Researcher: The target is a cysteine hydrolase from Rhodospirillales: MLTANTALLAIDVQQAFEDPFWGRRNNPEMEDRALALMAAWRDAGRPVISVKHNSVEPASTLRPGQPGNDFKPGFEPRADEVLIEKTVNAAFIGTGLELELRRRAIGQIAVFGLTTDQCVSTTARVGANLGFEVLIVGDACAAFDQKAPDGQEVTAETLHLAHLTTLNTEFGRVVESGALIASLG

The starting nanobody is: QVQLQESGGGLVQAGGSLRLSCAASGNIDSDSAMGWYRQAPGKEREFVASISYDGYTYYADSVKGRFTISRDNAKNTVYLQMNSLKPEDTAVYYCAVRDRWSGSIESMVEYWGQGTQVTVSS

This is the structural model for those sequences.
């Protein structure tokens, strides 16, 4: 069940993640589901907060002033929406996100974006520790293939499921985008 | 360890073409991605183009339609065909390889070349 002012947090839906250097991704429909969520939130007059990762690493495609830093088409914040710019994985750290939520009396957040196992997971865990009720929109998140420390491949699907599993219950509740949209109305 | 050797840079008139090559020495993985970045004087290094082992390509908007990336997996070599060059394409071009995922969201590139200068005169 959603509160009347549940904020929707769009995490790091940026052009850089189209680069083959990221490797193979799960959830090819992630962006379509995320856009439907954003449209539904905006239509309901609920807060939408966009989070942009601004890498400080010199060679990163997520560094400001490069095409990879730009939001993917449709994910740009509106002029009246809060934009949070971060330099680490958690959207709360070193930013005004907590203050924005507190001053608006927002106690519940719904989080989606890139990647399930990094910025989404970290933000959800920190948000829960700060006392927010966190909904993780699992079908609007995605991860990439990675290699284990021993060199074995760990698939995007495995990382995605493992992080959603550990997020569910202890830090928040994993939900589907369609169920959230239906709850709005 | 992977070592990268770029070639093909130089001076060219606006509207002209250049072809950059980058040969990777060492043992690279079949899931590697290779690509090109560039850095103009006083600017940060920026993405140009990348290609997966399987041939999927991605281009910066500023070069789309003018530049073509390709690779020869048997030679561990990536190429950048640069057509319709403009003075704003002037930069040091760096070859890049992701052979093994670093685990860092901040940087996807594992190995960099030394760079090759491309100068486009008006």
């Amino acid at each position: 069940m959603l509160t009347a002012n549940t904020a929707l947090l769009a995490i790091d839906v940026q052009q850089a993640f189209e680069d083959p250097f990221w490797g193979r991704r799960n959830n090819p429909e992630m962006e379509d589901r995320a856009l439907a969520l954003m449209a539904a939130w905006r239509d309901a007059g609920r807060p939408v907060i966009s989070v942009k990762h601004n890498s400080v690493e010199p060679a990163s495609t997520l560094r400001p002033g490069q095409p990879g830093n730009d939001f993917k088409p449709g994910f740009e914040p509106r002029a009246d929406e809060v934009l949070i710019e971060k330099t680490v994985n958690a959207a709360f750290i070193g930013t005004g996100l907590e203050l924005e939520l507190r001053r608006r009396a927002i106690g519940q957040i719904a989080v989606f974006g890139l990647t399930t196992d990094q910025c989404v997971s970290t933000t959800a865990r920190v948000g829960a520790n700060l006392g927010f009720e966190v909904l993780i929109v699992g079908d609007a998140c995605a991860a990439f293939d990675q290699k284990a420390p021993d060199g074995q491949e760990v698939t995007a699907e495995t990382l995605h499921l493992a992080h959603l599993t550990t997020l569910n219950t202890e830090f928040g509740r994993v939900v589907e985008s369609g169920a959230l949209i239906a709850s709005l109305g | 360890q992977v070592q990268l050797q770029e070639s093909g840079g130089g001076l060219v008139q606006a509207g002209g073409s250049l072809r950059l090559s980058c040969a990777a020495s060492g043992n690279i993985d079949s899931d590697s991605a290779m690509g090109w970045y560039r850095q103009a004087p006083g600017k940060e290094r920026e993405f140009v183009a990348s290609i997966s082992y399987d041939g999927y390509t991605y281009y910066a908007d500023s070069v789309k339609g003018r530049f073509t990336i390709s690779r020869d997996n048997a030679k561990n070599t990536v190429y950048l065909q640069m057509n319709s060059l403009k003075p704003e394409d002037t930069a040091v071009y760096y070859c890049a390889v992701r052979d093994r995922w670093s685990g860092s969201i901040e940087s996807m590139v594992e190995y960099w070349g030394q760079g090759t200068q491309v100068t486009v005169s008006s």

Modeller: Every structure and change in binding here is computed, not measured.

Researcher: Take S52T+E106Y, numbering sequentially along each chain. The binder's Ser52 in CDR2 grazes the target's Pro20, while Glu106 in CDR3 hydrogen-bonds to the target's His53, Ser55 and Ser60 and lies against Glu57. What happens to engagement?

Modeller: It is probably far weaker, and no reliable pose emerges. Tyrosine may fit that polar site poorly, though threonine could share the blame. The starting design remains the reference.

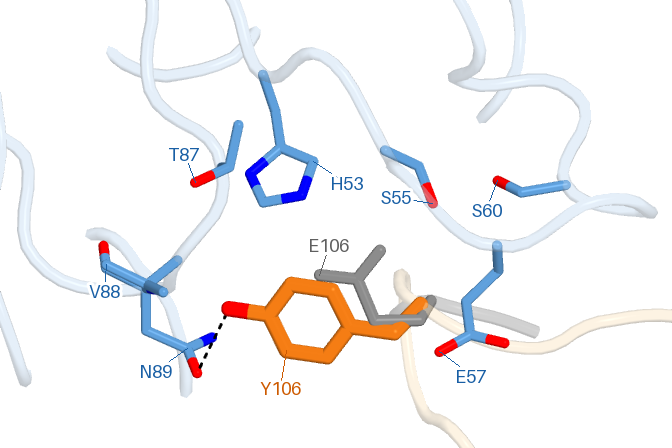
E106Y near the target's His53, Ser55 and Glu57, with the old side chain gray, the new one orange and target residues blue. These views use one predicted model apiece and draw its polar contacts as dashes; the discussion ignores those that don't recur across predictions.

Researcher: In I51M+I105Q, the binder's Ile51 skims the target's Pro20, and Ile105 nestles against its Phe17, Trp22, His53 and Leu62. Does binding drop?

Modeller: Yes, it is predicted to drop, with the pose uncertain. Polar glutamine plausibly suits that largely hydrophobic patch less well.

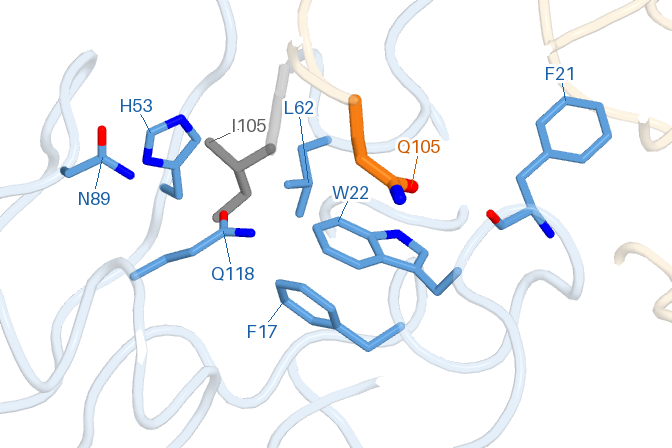
I105Q among the target's Phe17, Trp22, His53 and Leu62.

Researcher: For Y58F+R100K, the binder's Tyr58 in CDR2 covers the target's Glu18, Asp19 and Pro20, and Arg100 in CDR3 just reaches Lys147. A weaker or stronger partner?

Modeller: Stronger, the prediction suggests, so this becomes the reference. Phe58 keeps the ring's contacts and adds the target's Gln15, while Lys100 forms a salt bridge with its Glu153. Either could contribute.

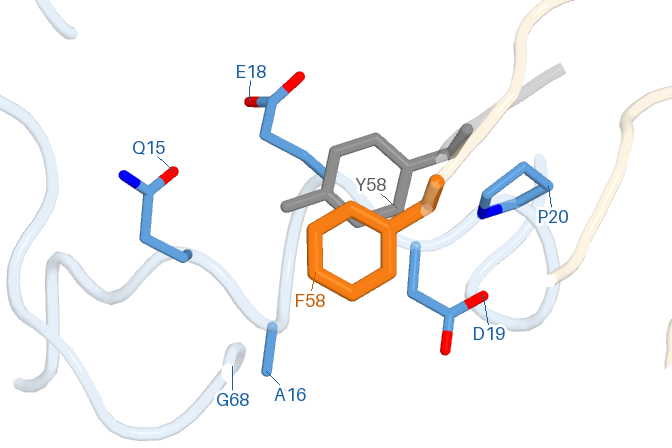
Y58F beside the target's Gln15, Glu18, Asp19 and Pro20.

Researcher: What about G35R+S50D? The binder's Gly35 in CDR1 brushes the target's Phe21, and Ser50 in CDR2 hydrogen-bonds to its Asp19.

Modeller: Engagement is probably much weaker, with no dependable pose. Aspartate would face another negative charge, and arginine may need room that is not there.

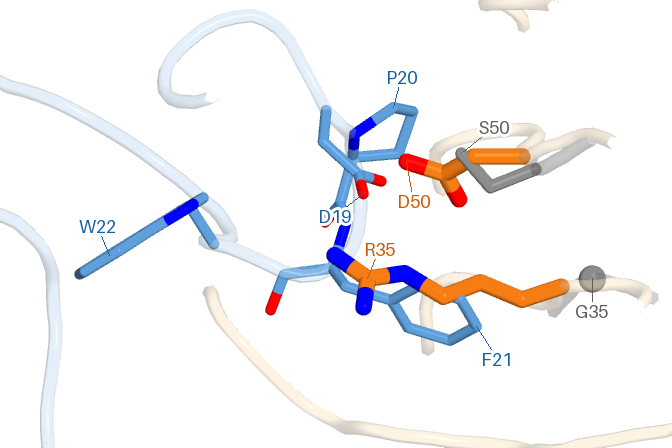
G35R+S50D, laid onto the reference pose, near the target's Asp19 and Phe21.

Researcher: In A33L+R98S, the binder's Ala33 in CDR1 rests on the target's Pro20 and Phe21. Arg98 in CDR3 lies against that Phe21 and hydrogen-bonds to its backbone. Does binding fall?

Modeller: Yes, steeply in the prediction, and the pose is unresolved. Leucine may crowd a snug contact, while serine probably cannot match arginine's reach.

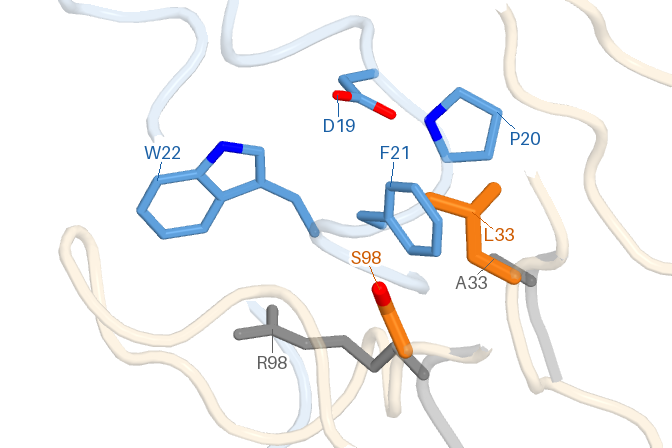
A33L+R98S, laid onto the reference pose, near the target's Pro20 and Phe21.

Researcher: With E106D+E110V, the binder's Glu106 currently leans on the target's Glu57, and Glu110 in CDR3 has no stable contact. Weaker or stronger?

Modeller: Predicted stronger, and it is the new reference. Asp106 hydrogen-bonds to the target's His53, perhaps because the shorter acid fits better, and Val110 grazes Ala59. The binder's Arg98 also gains a salt bridge with the target's Asp19, so the benefit may be spread out.

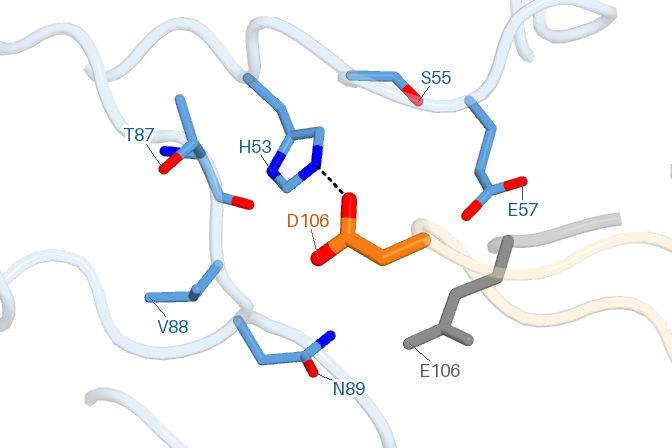
E106D near the target's His53, Ser55 and Glu57.

Researcher: Consider S50G+F58Y. The binder's Ser50 bonds to the target's Asp19, and Phe58 spans its Gln15, Glu18, Asp19, Pro20, Thr61 and Gly68. How does engagement respond?

Modeller: It probably weakens. Glycine loses the hydrogen bond, and tyrosine no longer touches the target's Gln15 or Gly68. Either loss could explain it.

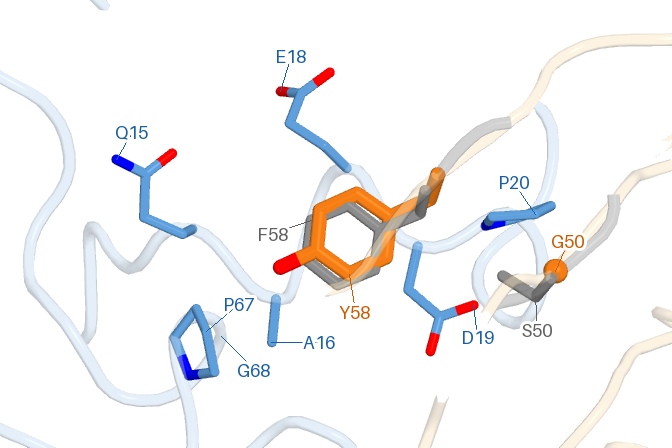
S50G+F58Y near the target's Gln15, Asp19, Pro20 and Gly68.

Researcher: In S104F+D106R, the binder's Ser104 in CDR3 lightly touches the target's Trp22 and Gln118, and Asp106 bonds to His53. Does binding drop?

Modeller: No, predicted binding holds about steady, and the reference stays. Arg106 loses the bond, but Phe104 settles against the target's Phe21, Trp22 and Gln118, possibly compensating.

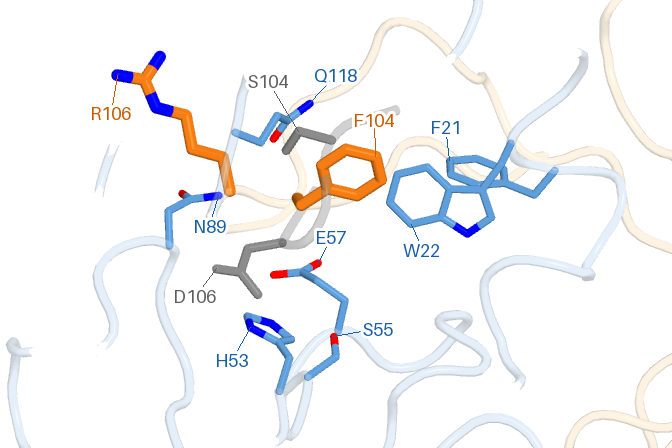
S104F+D106R near the target's Phe21, Trp22, His53 and Gln118.

Researcher: F58N+K100W replaces the binder's Phe58, on the target's Glu18 to Pro20 stretch, and Lys100, now against its Trp22 and bonded to the Asp145 backbone. Stronger or weaker?

Modeller: Far weaker, by prediction, without a trustworthy pose. Asparagine lacks the ring's broad surface, and tryptophan may be too bulky for lysine's place.

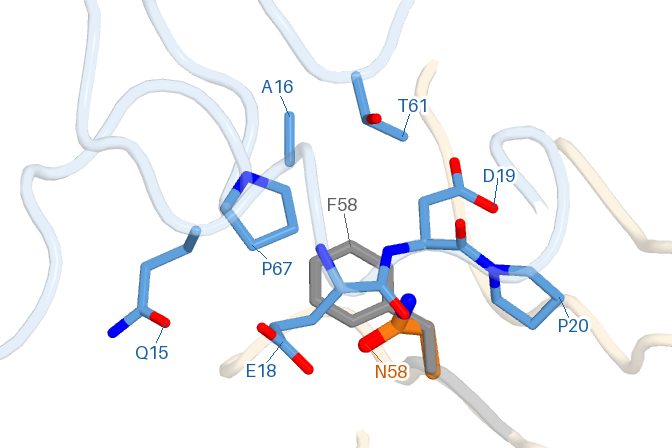
F58N, laid onto the reference pose, beside the target's Glu18, Asp19 and Pro20.

Researcher: K100R+D106E restores two starting residues, replacing the binder's Lys100 at the target's Trp22 and Asp145, and Asp106 at His53. What follows for engagement?

Modeller: It is probably much weaker. Arg100 bonds to the backbones of the target's Trp22 and Asp145, while Glu106 trades His53 for the Val56 backbone. Both charges are preserved, so length and shape seem to matter.

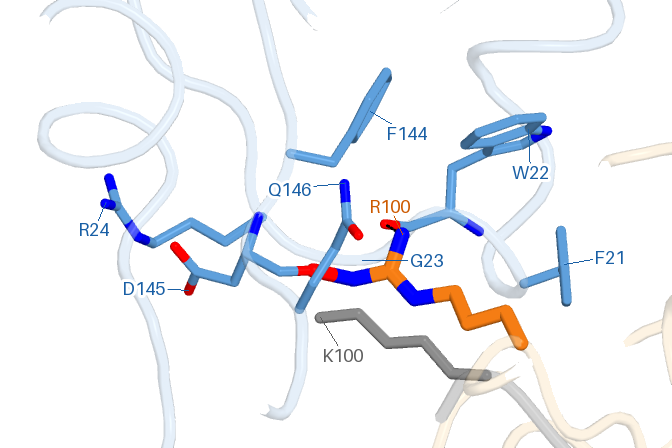
K100R near the target's Trp22 and Asp145.

Researcher: In R98M+G103Q, the binder's Arg98 pairs with the target's Asp19 and lies on Phe21, while Gly103 in CDR3 skims Phe21 and Gln118. Does binding suffer?

Modeller: Yes, a large drop is predicted. Met98 keeps the contact with the target's Phe21, and Gln103 touches both Phe21 and Trp22. The lost salt bridge, or lost glycine flexibility, may outweigh that packing.

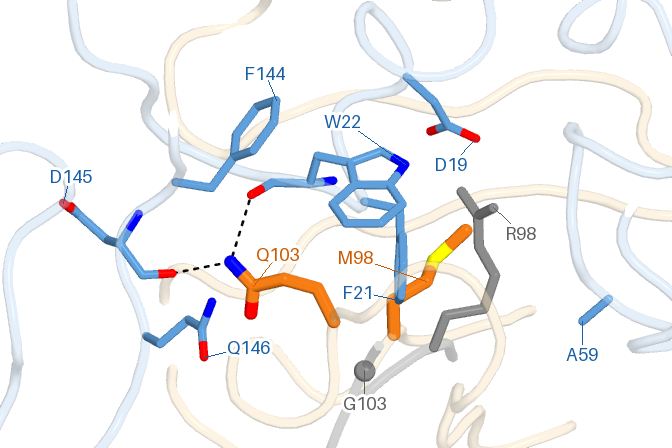
R98M+G103Q near the target's Asp19, Phe21 and Trp22.

Researcher: A33E+R98S changes the binder's Ala33, on the target's Pro20 and Phe21, and again Arg98, at Asp19 and Phe21. Weaker or stronger?

Modeller: Much weaker, the prediction indicates, with no settled pose. It removes a positive charge and adds a negative one near the target's Asp19, which is plausibly unfavorable.

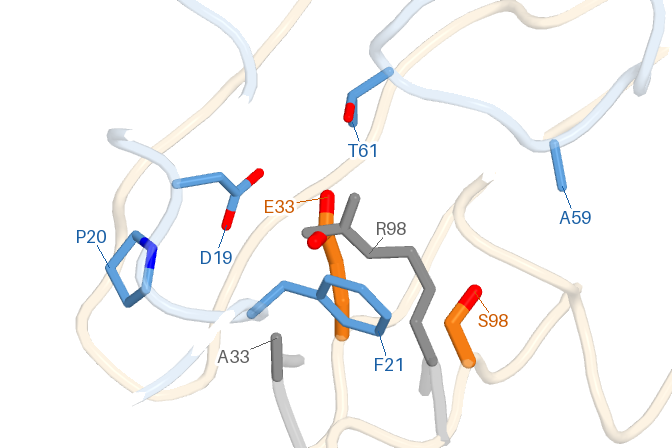
A33E+R98S near the target's Asp19, Pro20 and Phe21.

Researcher: For Y59E+D106S, the binder's Tyr59 in CDR2 brushes the target's Pro67, and Asp106 bonds to His53. What do you expect of engagement?

Modeller: It probably weakens. Glu59 finds no lasting partner, and Ser106 only grazes the target's Glu57. Losing the His53 bond without compensation may be the cost.

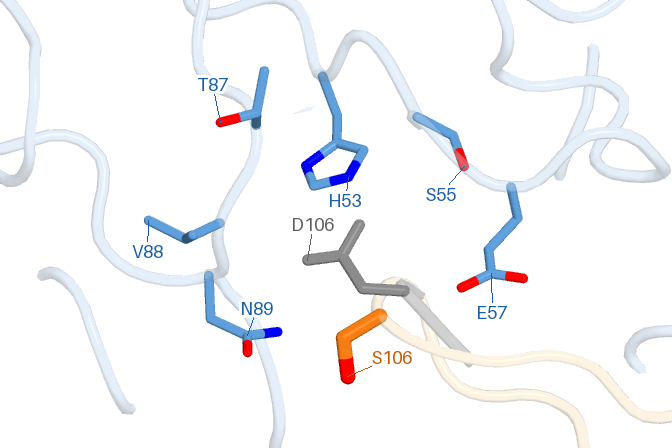
D106S near the target's His53, Ser55 and Glu57.

Researcher: In S104R+S107G, the binder's Ser104 skims the target's Trp22 and Gln118, and Ser107 skims Glu57. Does binding drop?

Modeller: No, it is predicted to climb, making this the reference. Arg104 forms a salt bridge with the target's Glu57. Gly107 has no steady contact but may help CDR3 rearrange, as the binder's Ile105 moves onto the target's Val88 and Asp106 presses against His53.

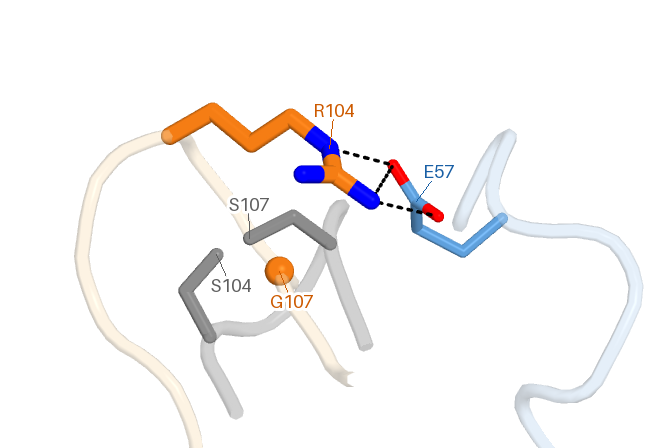
S104R+S107G near the target's Glu57, with the previous binder laid onto the new pose.

Researcher: With D106R+V110W, the binder's Asp106 now bonds to the target's His53 and Ser55, and Val110 grazes Ala59. A stronger or weaker partner?

Modeller: Far weaker, as modelled. Arg106 loses both bonds, Trp110 contacts the target's Phe21 and Ala59, and the pose shifts, breaking the salt bridge from the binder's Asp31 to the target's Lys147. Arginine was tolerated alongside Phe104, so its surroundings or tryptophan's bulk may matter.

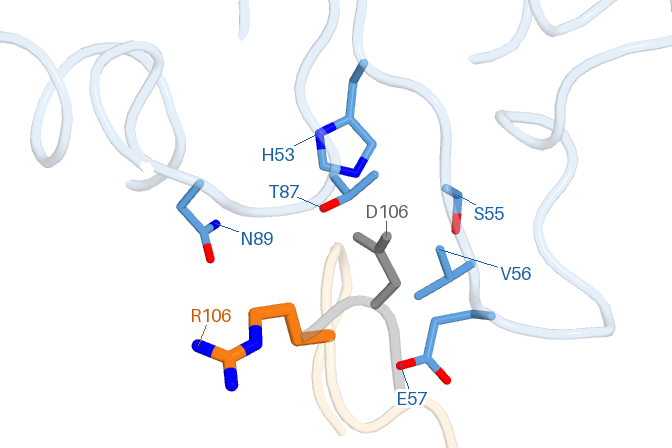
D106R near the target's His53, Ser55, Glu57 and Asn89.

Researcher: S50F+K100Y replaces the binder's Ser50, bonded to the target's Asp19, and Lys100, against its Phe21, Trp22 and Asp145. What happens to engagement?

Modeller: It probably falls sharply, and no credible pose appears. The rings may crowd both sites, and phenylalanine cannot supply serine's hydrogen bond.

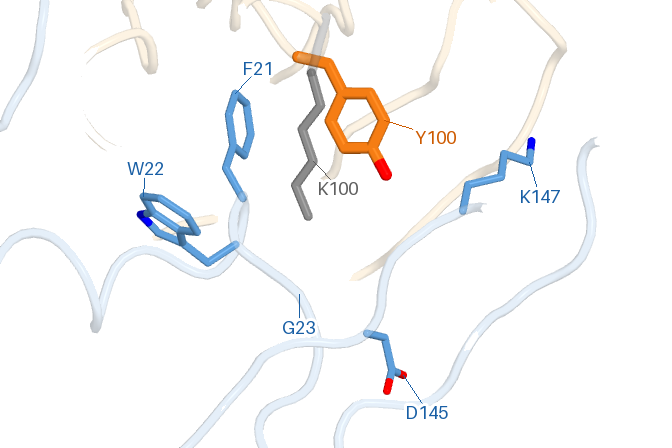
K100Y near the target's Phe21, Trp22 and Asp145.

Researcher: In S52Y+M108S, the binder's Ser52 sits on the target's Pro20, and Met108 in CDR3 contacts Phe21, Ala59 and Ser60. Does binding decline?

Modeller: Yes, greatly in the prediction, leaving the pose uncertain. Tyrosine may be too large for its site and serine too small.

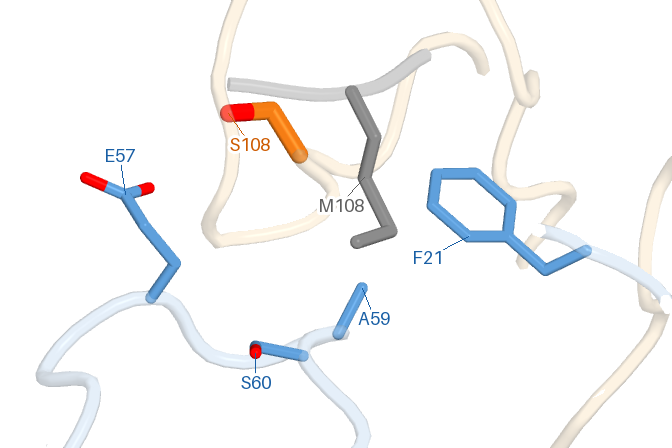
M108S near the target's Phe21, Ala59 and Ser60.

Researcher: I105P+M108G alters the binder's Ile105, on the target's Val88, and Met108, at Phe21, Ala59 and Ser60. Weaker or stronger?

Modeller: Predicted to be far weaker. Both replacements barely reach the target, suggesting lost hydrophobic packing, and both could distort the loop.

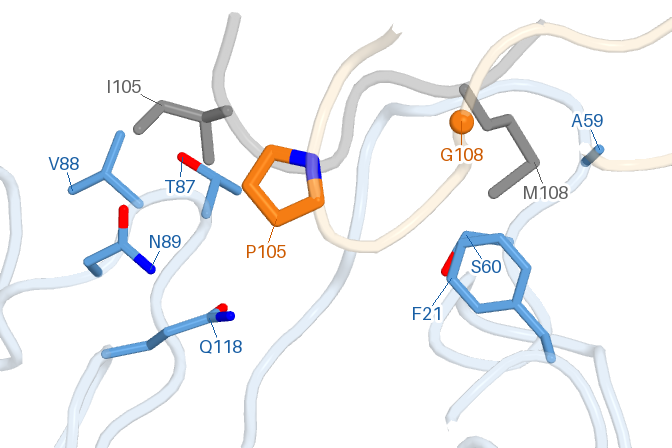
I105P+M108G near the target's Phe21, Ala59, Ser60 and Val88.

Researcher: Which design is best overall?

Modeller: The one carrying Y58F+R100K+S104R+E106D+S107G+E110V, predicted to bind far better than the start: QVQLQESGGGLVQAGGSLRLSCAASGNIDSDSAMGWYRQAPGKEREFVASISYDGYTFYADSVKGRFTISRDNAKNTVYLQMNSLKPEDTAVYYCAVRDKWSGRIDGMVVYWGQGTQVTVSS

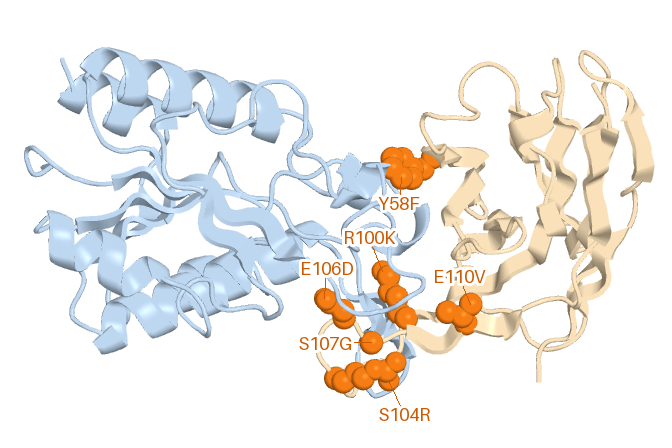
The final complex, with the target pale blue, the binder pale orange and side chains differing from the start as orange spheres.

Researcher: What does this target want from a binder?

Modeller: The predictions favor close packing around the target's Pro20 and Phe21, with small binder residues at 33, 35 and 52, phenylalanine at 58 and methionine at 108. They favor serine at 50 and arginine at 98 for the target's Asp19, and lysine at 100 for its Trp22 and Asp145. Further along CDR3, they favor arginine at 104 for the target's Glu57, isoleucine at 105 for its Val88 and aspartate at 106 for its His53 and Ser55.

They argue against acids near the target's Asp19, bulky replacements for the binder's small contact residues, rings at 100 and stripping hydrophobic side chains from 105 or 108. Because the mutations came in pairs, each single-position preference remains an inference.